# Editing a minibinder against a cupin domain

The target was a Cupin type-2 domain-containing protein.

Target sequence: MVSLQSLDDLEGEPHAELFPGEEPQTIRLSLDEGEEIAPHQHPDRQIVFHQLSGAVDVTLGEETYELSPGDVARFDGDQYVSPKARSDSEALLVLAPREE

Starting binder: GRKTLNEVARESRKDPGLTAQLRDGDKKLGRPKRLRAALFFILSDYPPELLADEKLLDAVAKKVSDSLAPEVREVVPLEVVEEFVKRVRELANQ

The two are predicted to dock like this:
């Protein structure tokens, strides 16, 4: 069986779950220019962050990484993350269980 | 039936009580840092069944608060997170 979801059909901002209750957790992140998410962590997750449109500065602890469309970042969720949109942006995130 | 977390997050934008609960924290963070967004994002890490059991709400709120960065926790006391989780449960049950 396949679960299929179009990103344009999702409801929810800045985040919307594509497949609620299913692993790996998959999220559309939509931010308007200048919006940011307060720093927080996902301690039992590893995160794949695929930037789809616009540019986002992703701060992990004290380091900031600029993501442009097509960039893919992978990081452990036990870091405090705070995305800030440089322009209206959309990204696809996969939050999987961390390996040991 | 209960609403999904996506539905509650969408409806929370229009909920005056939740907006008021988070206003002080948003102001103290100094910019339009999306505190509501962070709280919902953290909450999505947990099975929604945890919110259905009223006895677990305090434990869920503590886990959510512990996931906020230390500088956010300085201006968002645990009581605010407890009220947020309670309100999310109420909205989910409407």
């Amino acid at each position: 069986m396949v679960s299929l979801q179009s990103l344009d059909d999702l409801e929810g901002e800045p985040h919307a779950e594509l497949f609620p209750g299913e692993e790996p957790q998959t999220i559309r992140l939509s931010l308007d220019e200048g919006e940011e998410i307060a720093p927080h962590q996902h301690p039992d997750r590893q995160i794949v962050f695929h930037q789809l449109s616009g540019a986002v500065d992703v701060t992990l602890g004290e380091e900031t990484y600029e993501l442009s469309p097509g960039d893919v970042a992978r990081f452990d969720g036990d870091q405090y993350v705070s995305p800030k949109a440089r322009s209206d942006s959309e990204a696809l995130l996969v939050l999987a269980p961390r390996e040991e | 039936g209960r609403k999904t977390l996506n539905e509650v997050a969408r409806e929370s934008r229009k909920d005056p009580g939740l907006t008021a609960q988070l206003r002080d924290g948003d102001k103290k963070l100094g910019r339009p840092k999306r505190l509501r967004a962070a709280l919902f994002f953290i909450l999505s890490d947990y099975p929604p069944e945890l919110l259905a059991d009223e006895k677990l709400l305090d434990a869920v709120a503590k886990k959510v608060s512990d996931s906020l960065a230390p500088e956010v926790r300085e201006v968002v006391p645990l009581e605010v997170v407890e009220e947020f989780v309670k309100r999310v449960r109420e909205l989910a049950n409407q």

Every structure and outcome described here reflects how a structure prediction model saw the interface, and none was measured at the bench.

## Helix 5, helix 3 and the loop before helix 3

The first mutant, E54->A, was predicted to be neutral, so the starting design remained the current lead. Neither side chain at this position in binder helix 5 made a lasting contact with the target. Elsewhere, binder K33 and R34 lost their salt bridges to target E36 and E35, and binder V72 came off target P39, all at no evident cost.

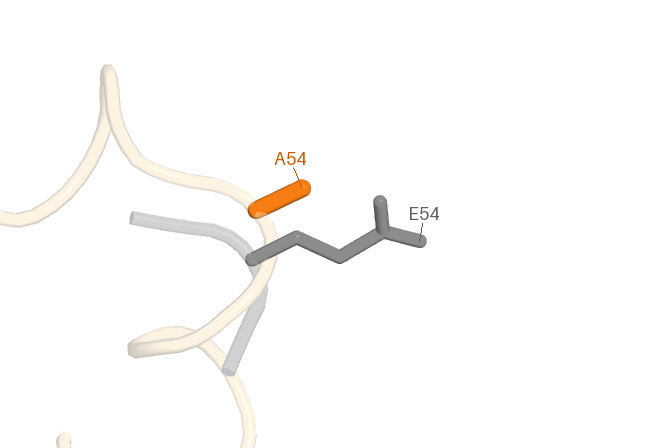
E54->A is shown with the old side chain in gray and the new one in orange; target residues, blue in other close-ups, are too distant to be drawn. These views use one predicted model apiece and draw its polar contacts as dashes; the description keeps to bonds found in a majority of the models.

S44->P + D45->F, in helix 3, was predicted to be deleterious and was dropped. Binder S44 had hydrogen-bonded to target Q25, while binder D45 had both leaned on target H42 and hydrogen-bonded to it. The mutant could not be placed reliably. Proline may have distorted the helix, or phenylalanine may have been a poor partner for the histidine; the two effects could not be separated.

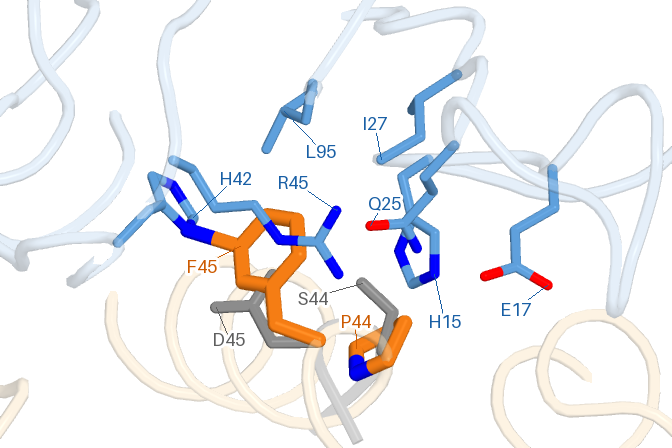
S44->P + D45->F is shown with target H15, E17, Q25, I27, H42, R45 and L95.

R31->G was predicted to be beneficial, and this mutant became the current lead. Position 31 lay in the binder loop before helix 3 and had no stable target contact as either residue, so the contacts did not explain the gain. Glycine permits unusual backbone angles and may have let the loop settle more comfortably.

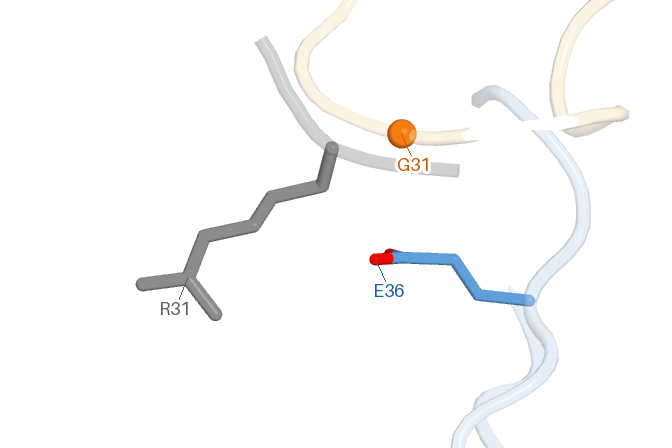
R31->G is shown near target E36.

## The start of helix 6 and the face of helix 3

For P70->I, the prediction was strongly deleterious. Binder P70 had opened helix 6 with its ring against target Y80, and with isoleucine there was no dependable binding arrangement. Proline sits well against aromatic rings and also restrains the backbone, so a hydrophobic replacement may have supplied only part of what it offered.

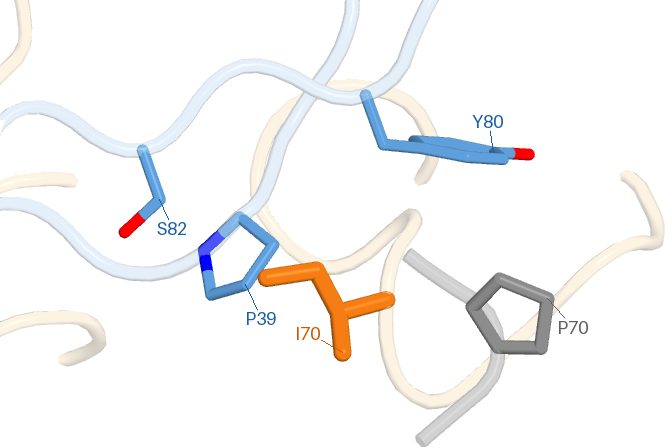
P70->I is laid onto the earlier design's pose, with target P39, Y80 and S82.

Removing that side chain with P70->G was also predicted to be strongly deleterious, and the binder's placement was again uncertain. Glycine offered no ring to lay against target Y80 and probably loosened the start of the helix as well.

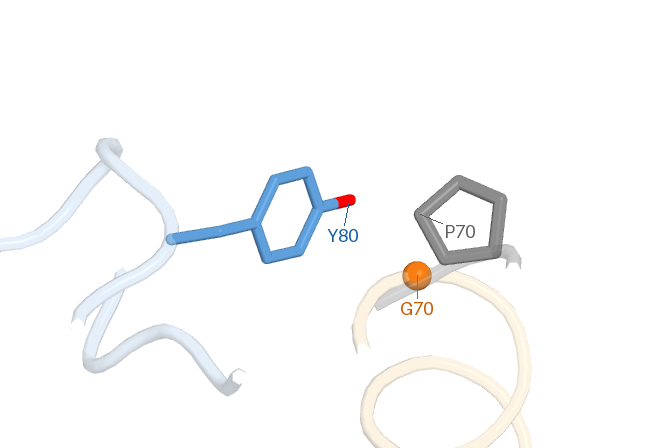
P70->G is overlaid on the earlier pose beside target Y80.

In helix 3, F40->Y was predicted to be neutral and was not kept. Both rings rested against target H15, suggesting that the extra hydroxyl mattered little. New contacts from binder T4 to target P20, binder K33 to target E35 and binder V72 to target A38 brought no net advantage.

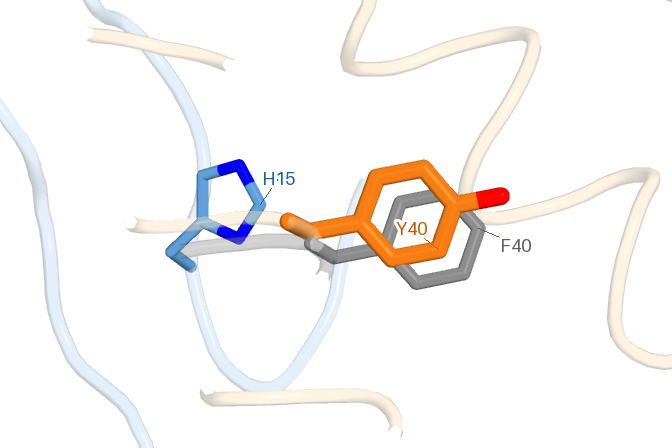
F40->Y is shown with target H15.

P70->L drew a strongly deleterious prediction, with no trustworthy pose. Leucine lacks isoleucine's branch next to the backbone and generally suits helices better, yet it too failed to replace the proline that had met target Y80. Helix propensity and hydrophobic bulk apparently were not enough.

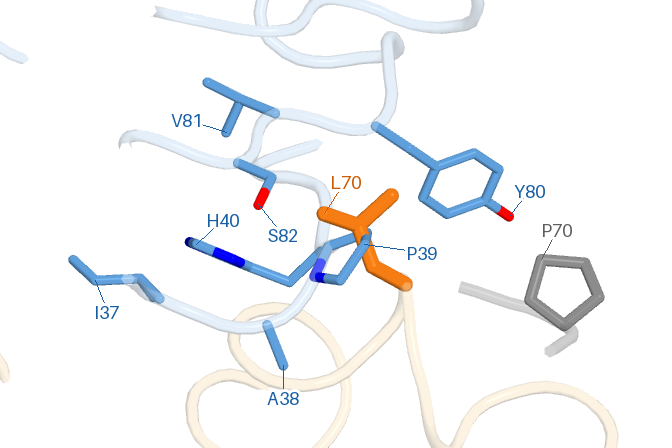
P70->L is placed on the earlier pose among target residues including P39, H40 and Y80.

## The loops and their neighboring helices

The pair R34->I + V72->M was predicted to be deleterious. In the binder loop, isoleucine lost the arginine's salt bridge to target E36, but kept the packing on target E36 and A38 and the backbone hydrogen bond to the latter, and also reached target I37. In helix 6, methionine pressed against target A38 and P39, which valine had only grazed. Binder K33 gained a salt bridge to target E35. The added packing did not make a better design, and neither edit could be blamed alone.

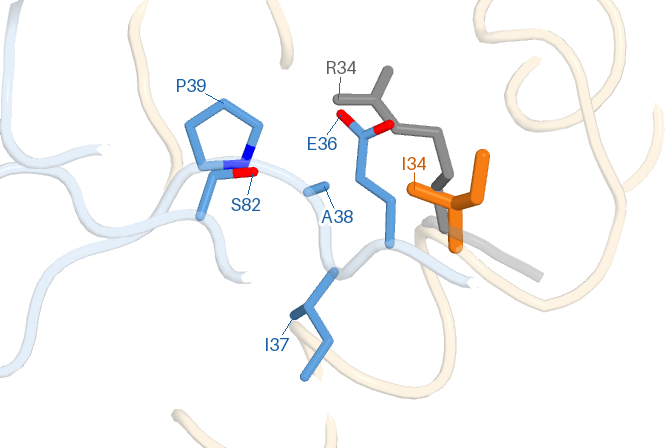
The R34->I edit is shown with target E36, I37, A38, P39 and S82.

R13->Q, in helix 1, was predicted to be neutral and left the current lead unchanged. Arginine and glutamine each just brushed target E13, so the positive charge was probably contributing little there.

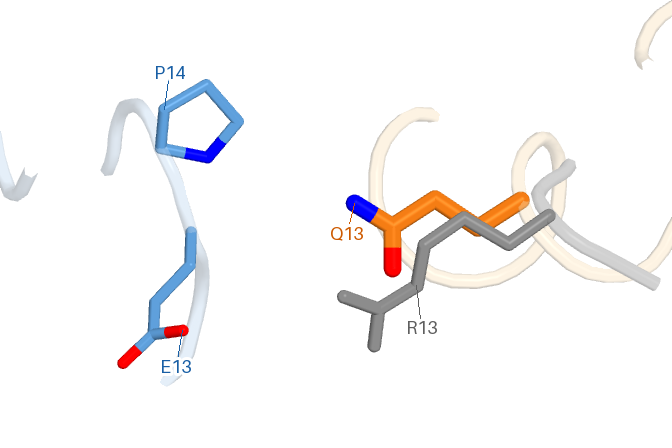
R13->Q is shown beside target E13 and P14.

The prediction for K33->E + I42->M was likewise neutral, and neither edit was retained. The loop lysine had been in marginal contact with target E35 and E36, and glutamate made no persistent contact, as might be expected near two acids. In helix 3, methionine took over isoleucine's packing on target H40. Binder P48 also reached target G21, and binder S67 packed against target Q41 and P43, without overall benefit.

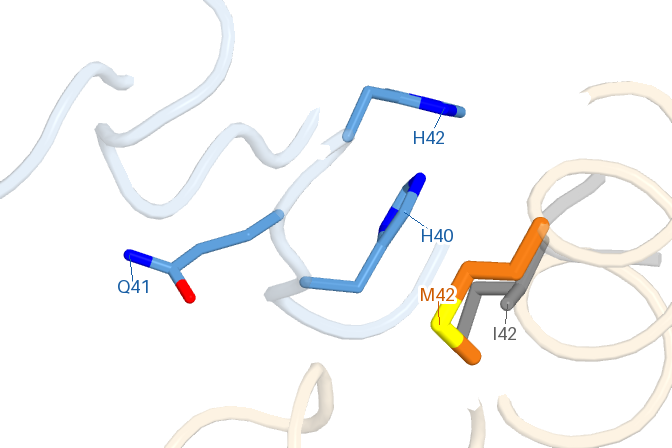
The I42->M edit is shown with target H40, Q41 and H42.

A69->D, in the loop just before helix 6, was predicted to be deleterious. Aspartate preserved alanine's backbone hydrogen bond to target P39 and its packing against target P39 and Y80, so no lost contact accounted for the result. A plausible cost was stripping water from a carboxylate beside two rings that offered no countercharge.

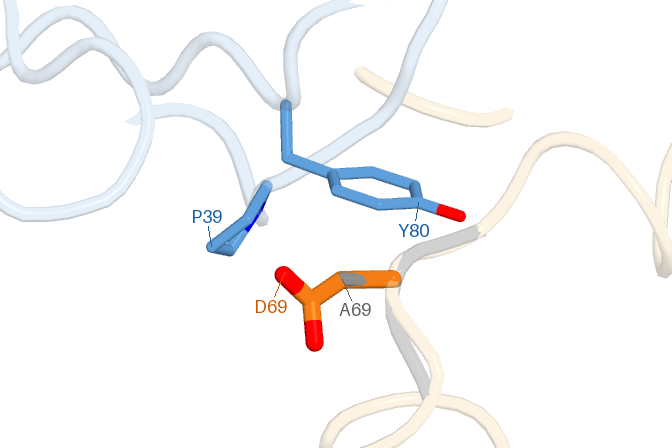
A69->D is shown with target P39 and Y80.

P70->R was predicted to be strongly deleterious, and the model could not settle on a bound position. A long, charged side chain had now fared like the two aliphatic ones and glycine. The simplest inference was that the site needed proline itself, for its constrained backbone, its fit against target Y80, or both.

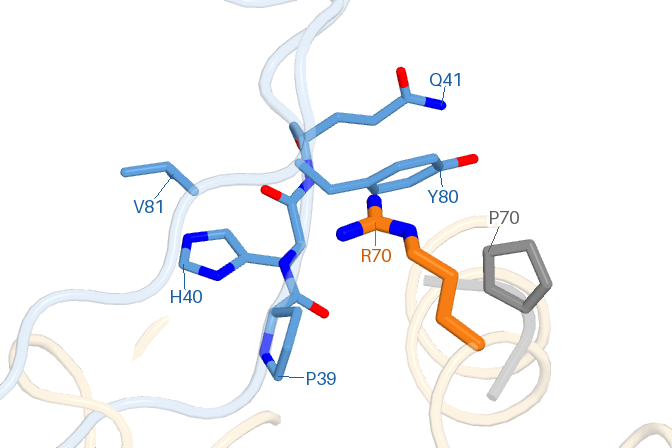
P70->R is superimposed on the earlier pose, with target P39, H40, Q41, Y80 and V81.

Together, R34->A + E71->D were predicted to be neutral and were not carried forward. Alanine gave up the salt bridge to target E36 and the packing on target A38, but still touched the former and kept the backbone hydrogen bond to the latter. In helix 6, aspartate lost the glutamate's glancing contact with target P39. Binder K33 picked up a salt bridge to target E35, perhaps in compensation. Since the arginine could be spared here, its loss alone seemed unlikely to explain the earlier result with R34->I + V72->M.

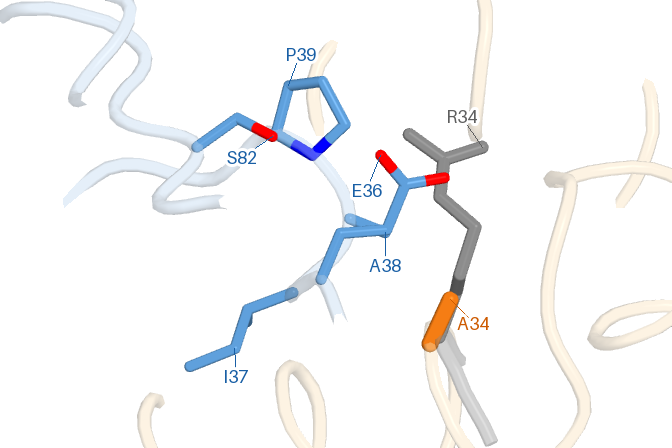
The R34->A edit is shown with target E36, I37, A38, P39 and S82.

## Around the target strand from H15 to E17

N6->D + L56->S was predicted to be beneficial, and both edits entered the current lead. In helix 1, aspartate kept asparagine's packing on target A16 and its hydrogen bond to the backbone of target E17, and added a hydrogen bond to target H15. That bond may have outweighed repulsion from the nearby carboxylate of target E17. Binder L5 and R34 also gained packing on target E17 and P14, respectively. Position 56, in helix 5, had no consistent target contact before or after, but an indirect effect remained possible, so the credit belonged to the pair.

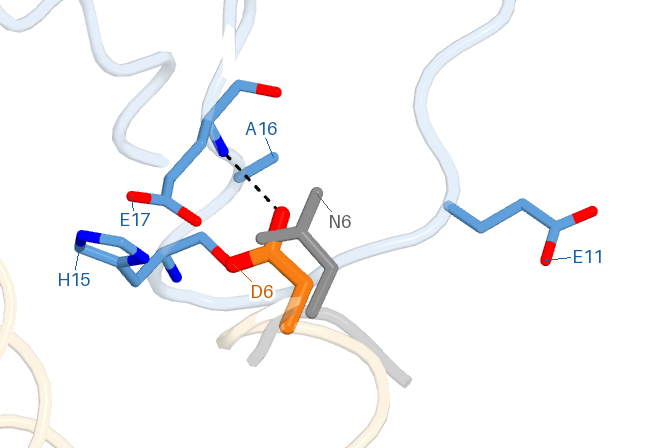
The N6->D edit is shown with target E11, H15, A16 and E17.

With S44->F, the prediction was again beneficial, and the mutant took over as the current lead. Serine in helix 3 had offered only a backbone hydrogen bond to target Q25. Phenylalanine retained it and spread its ring across target H15, E17, Q25 and I27, probably covering strand surface that serine was too small to reach. Unlike the proline tried here earlier as part of a pair, it could also fit a regular helix.

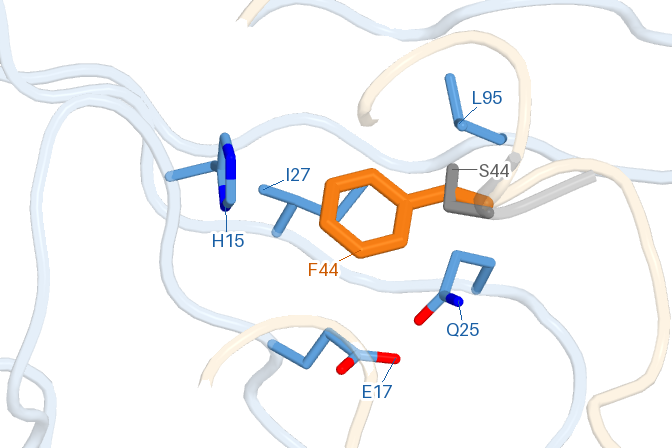
S44->F is shown with target H15, E17, Q25, I27 and L95.

## Helix 3 opposite target H40 and H15

I42->Y was predicted to be strongly deleterious. Isoleucine had rested on target H40, whereas tyrosine met target P43 instead. Binder A37 and F41 gained packing on target I37 and H42, but three polar links disappeared: the backbone hydrogen bonds from binder D6 to target E17 and from binder K33 to target A38, and the salt bridge from binder R34 to target E13. Flexible methionine had been tolerated here within a pair, which suggested that the broad, rigid ring shifted how the binder sat.

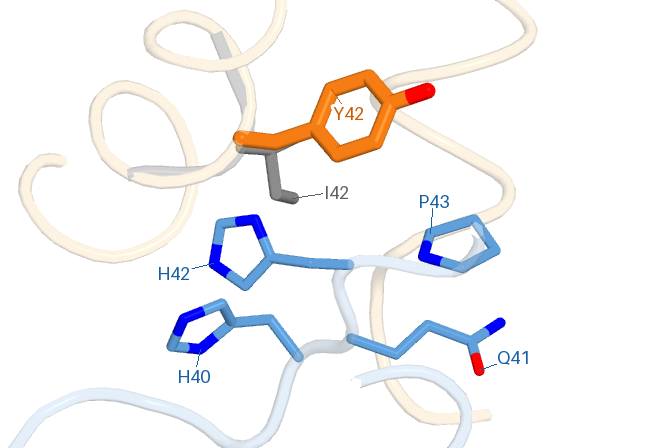
I42->Y is shown with target H40, Q41, H42 and P43.

One helical turn away, A38->Y also received a strongly deleterious prediction. The binder's alanine had nestled against target A38 and H40, and the mutant had no convincing docked arrangement. Most likely, a space suited to a methyl group could not hold a tyrosine.

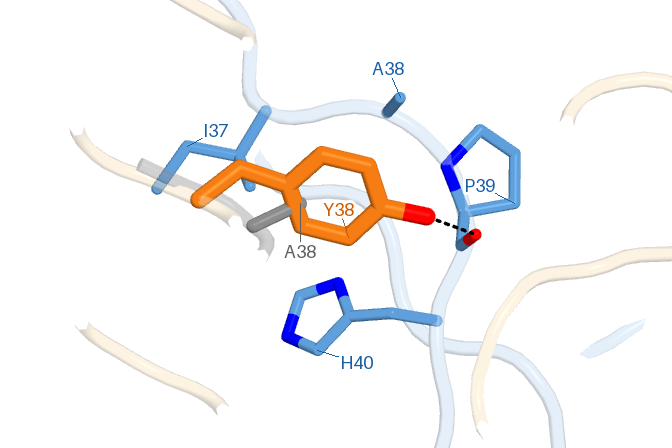
The binder edit A38->Y is shown with target I37, A38, P39 and H40.

F40->L was predicted to be deleterious, so the current lead stood. Leucine did not maintain phenylalanine's contact with target H15, and binder D6 lost its backbone hydrogen bond to target E17. Because tyrosine had kept the histidine contact, the position appeared to need the reach or flat face of an aromatic ring.

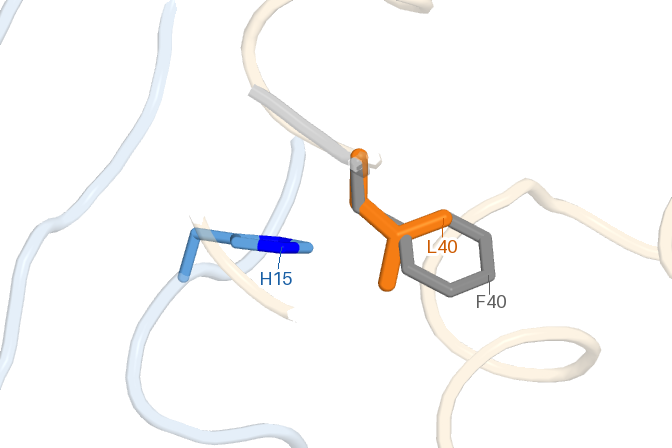
F40->L is shown beside target H15.

## The whole interface

The best design carried N6->D + R31->G + S44->F + L56->S. It was predicted to be far better than the start, and its interface was modelled with confidence.

Final binder: GRKTLDEVARESRKDPGLTAQLRDGDKKLGGPKRLRAALFFILFDYPPELLADEKSLDAVAKKVSDSLAPEVREVVPLEVVEEFVKRVRELANQ

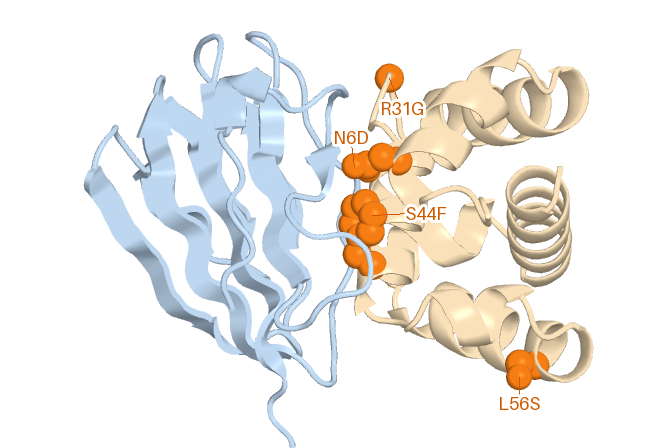
The final complex is shown with the target in pale blue, the binder in pale orange and the side chains that differ from the start as orange spheres.

The predictions favored a helix 3 that presented aromatic rings to the target's strands: binder F40 against target H15, and binder F44 across target H15, E17, Q25 and I27. Binder F41, never edited, lay against target H15, I27, L29, I37 and H40. Opposite target H40, they favored a small residue at binder position 38 and a nonaromatic hydrophobic one at 42. Near target P39 and Y80, they favored a small, uncharged residue at binder position 69, followed by proline at 70.

Polar contacts surrounded this packing. Binder D6 bonded to target H15 and E17, and binder D45 to target H42 and R45, although neither position was edited alone. The backbones of binder K33, S67 and A69 paired with those of target A38, Q41 and P39. Glycine was preferred to arginine at binder position 31, while individual salt bridges to target E35 and E36 seemed negotiable.

On the binder, the predictions argued against replacing P70, putting a bulky ring at 38 or 42, placing an acid at 69, or giving up the aromatic ring at 40.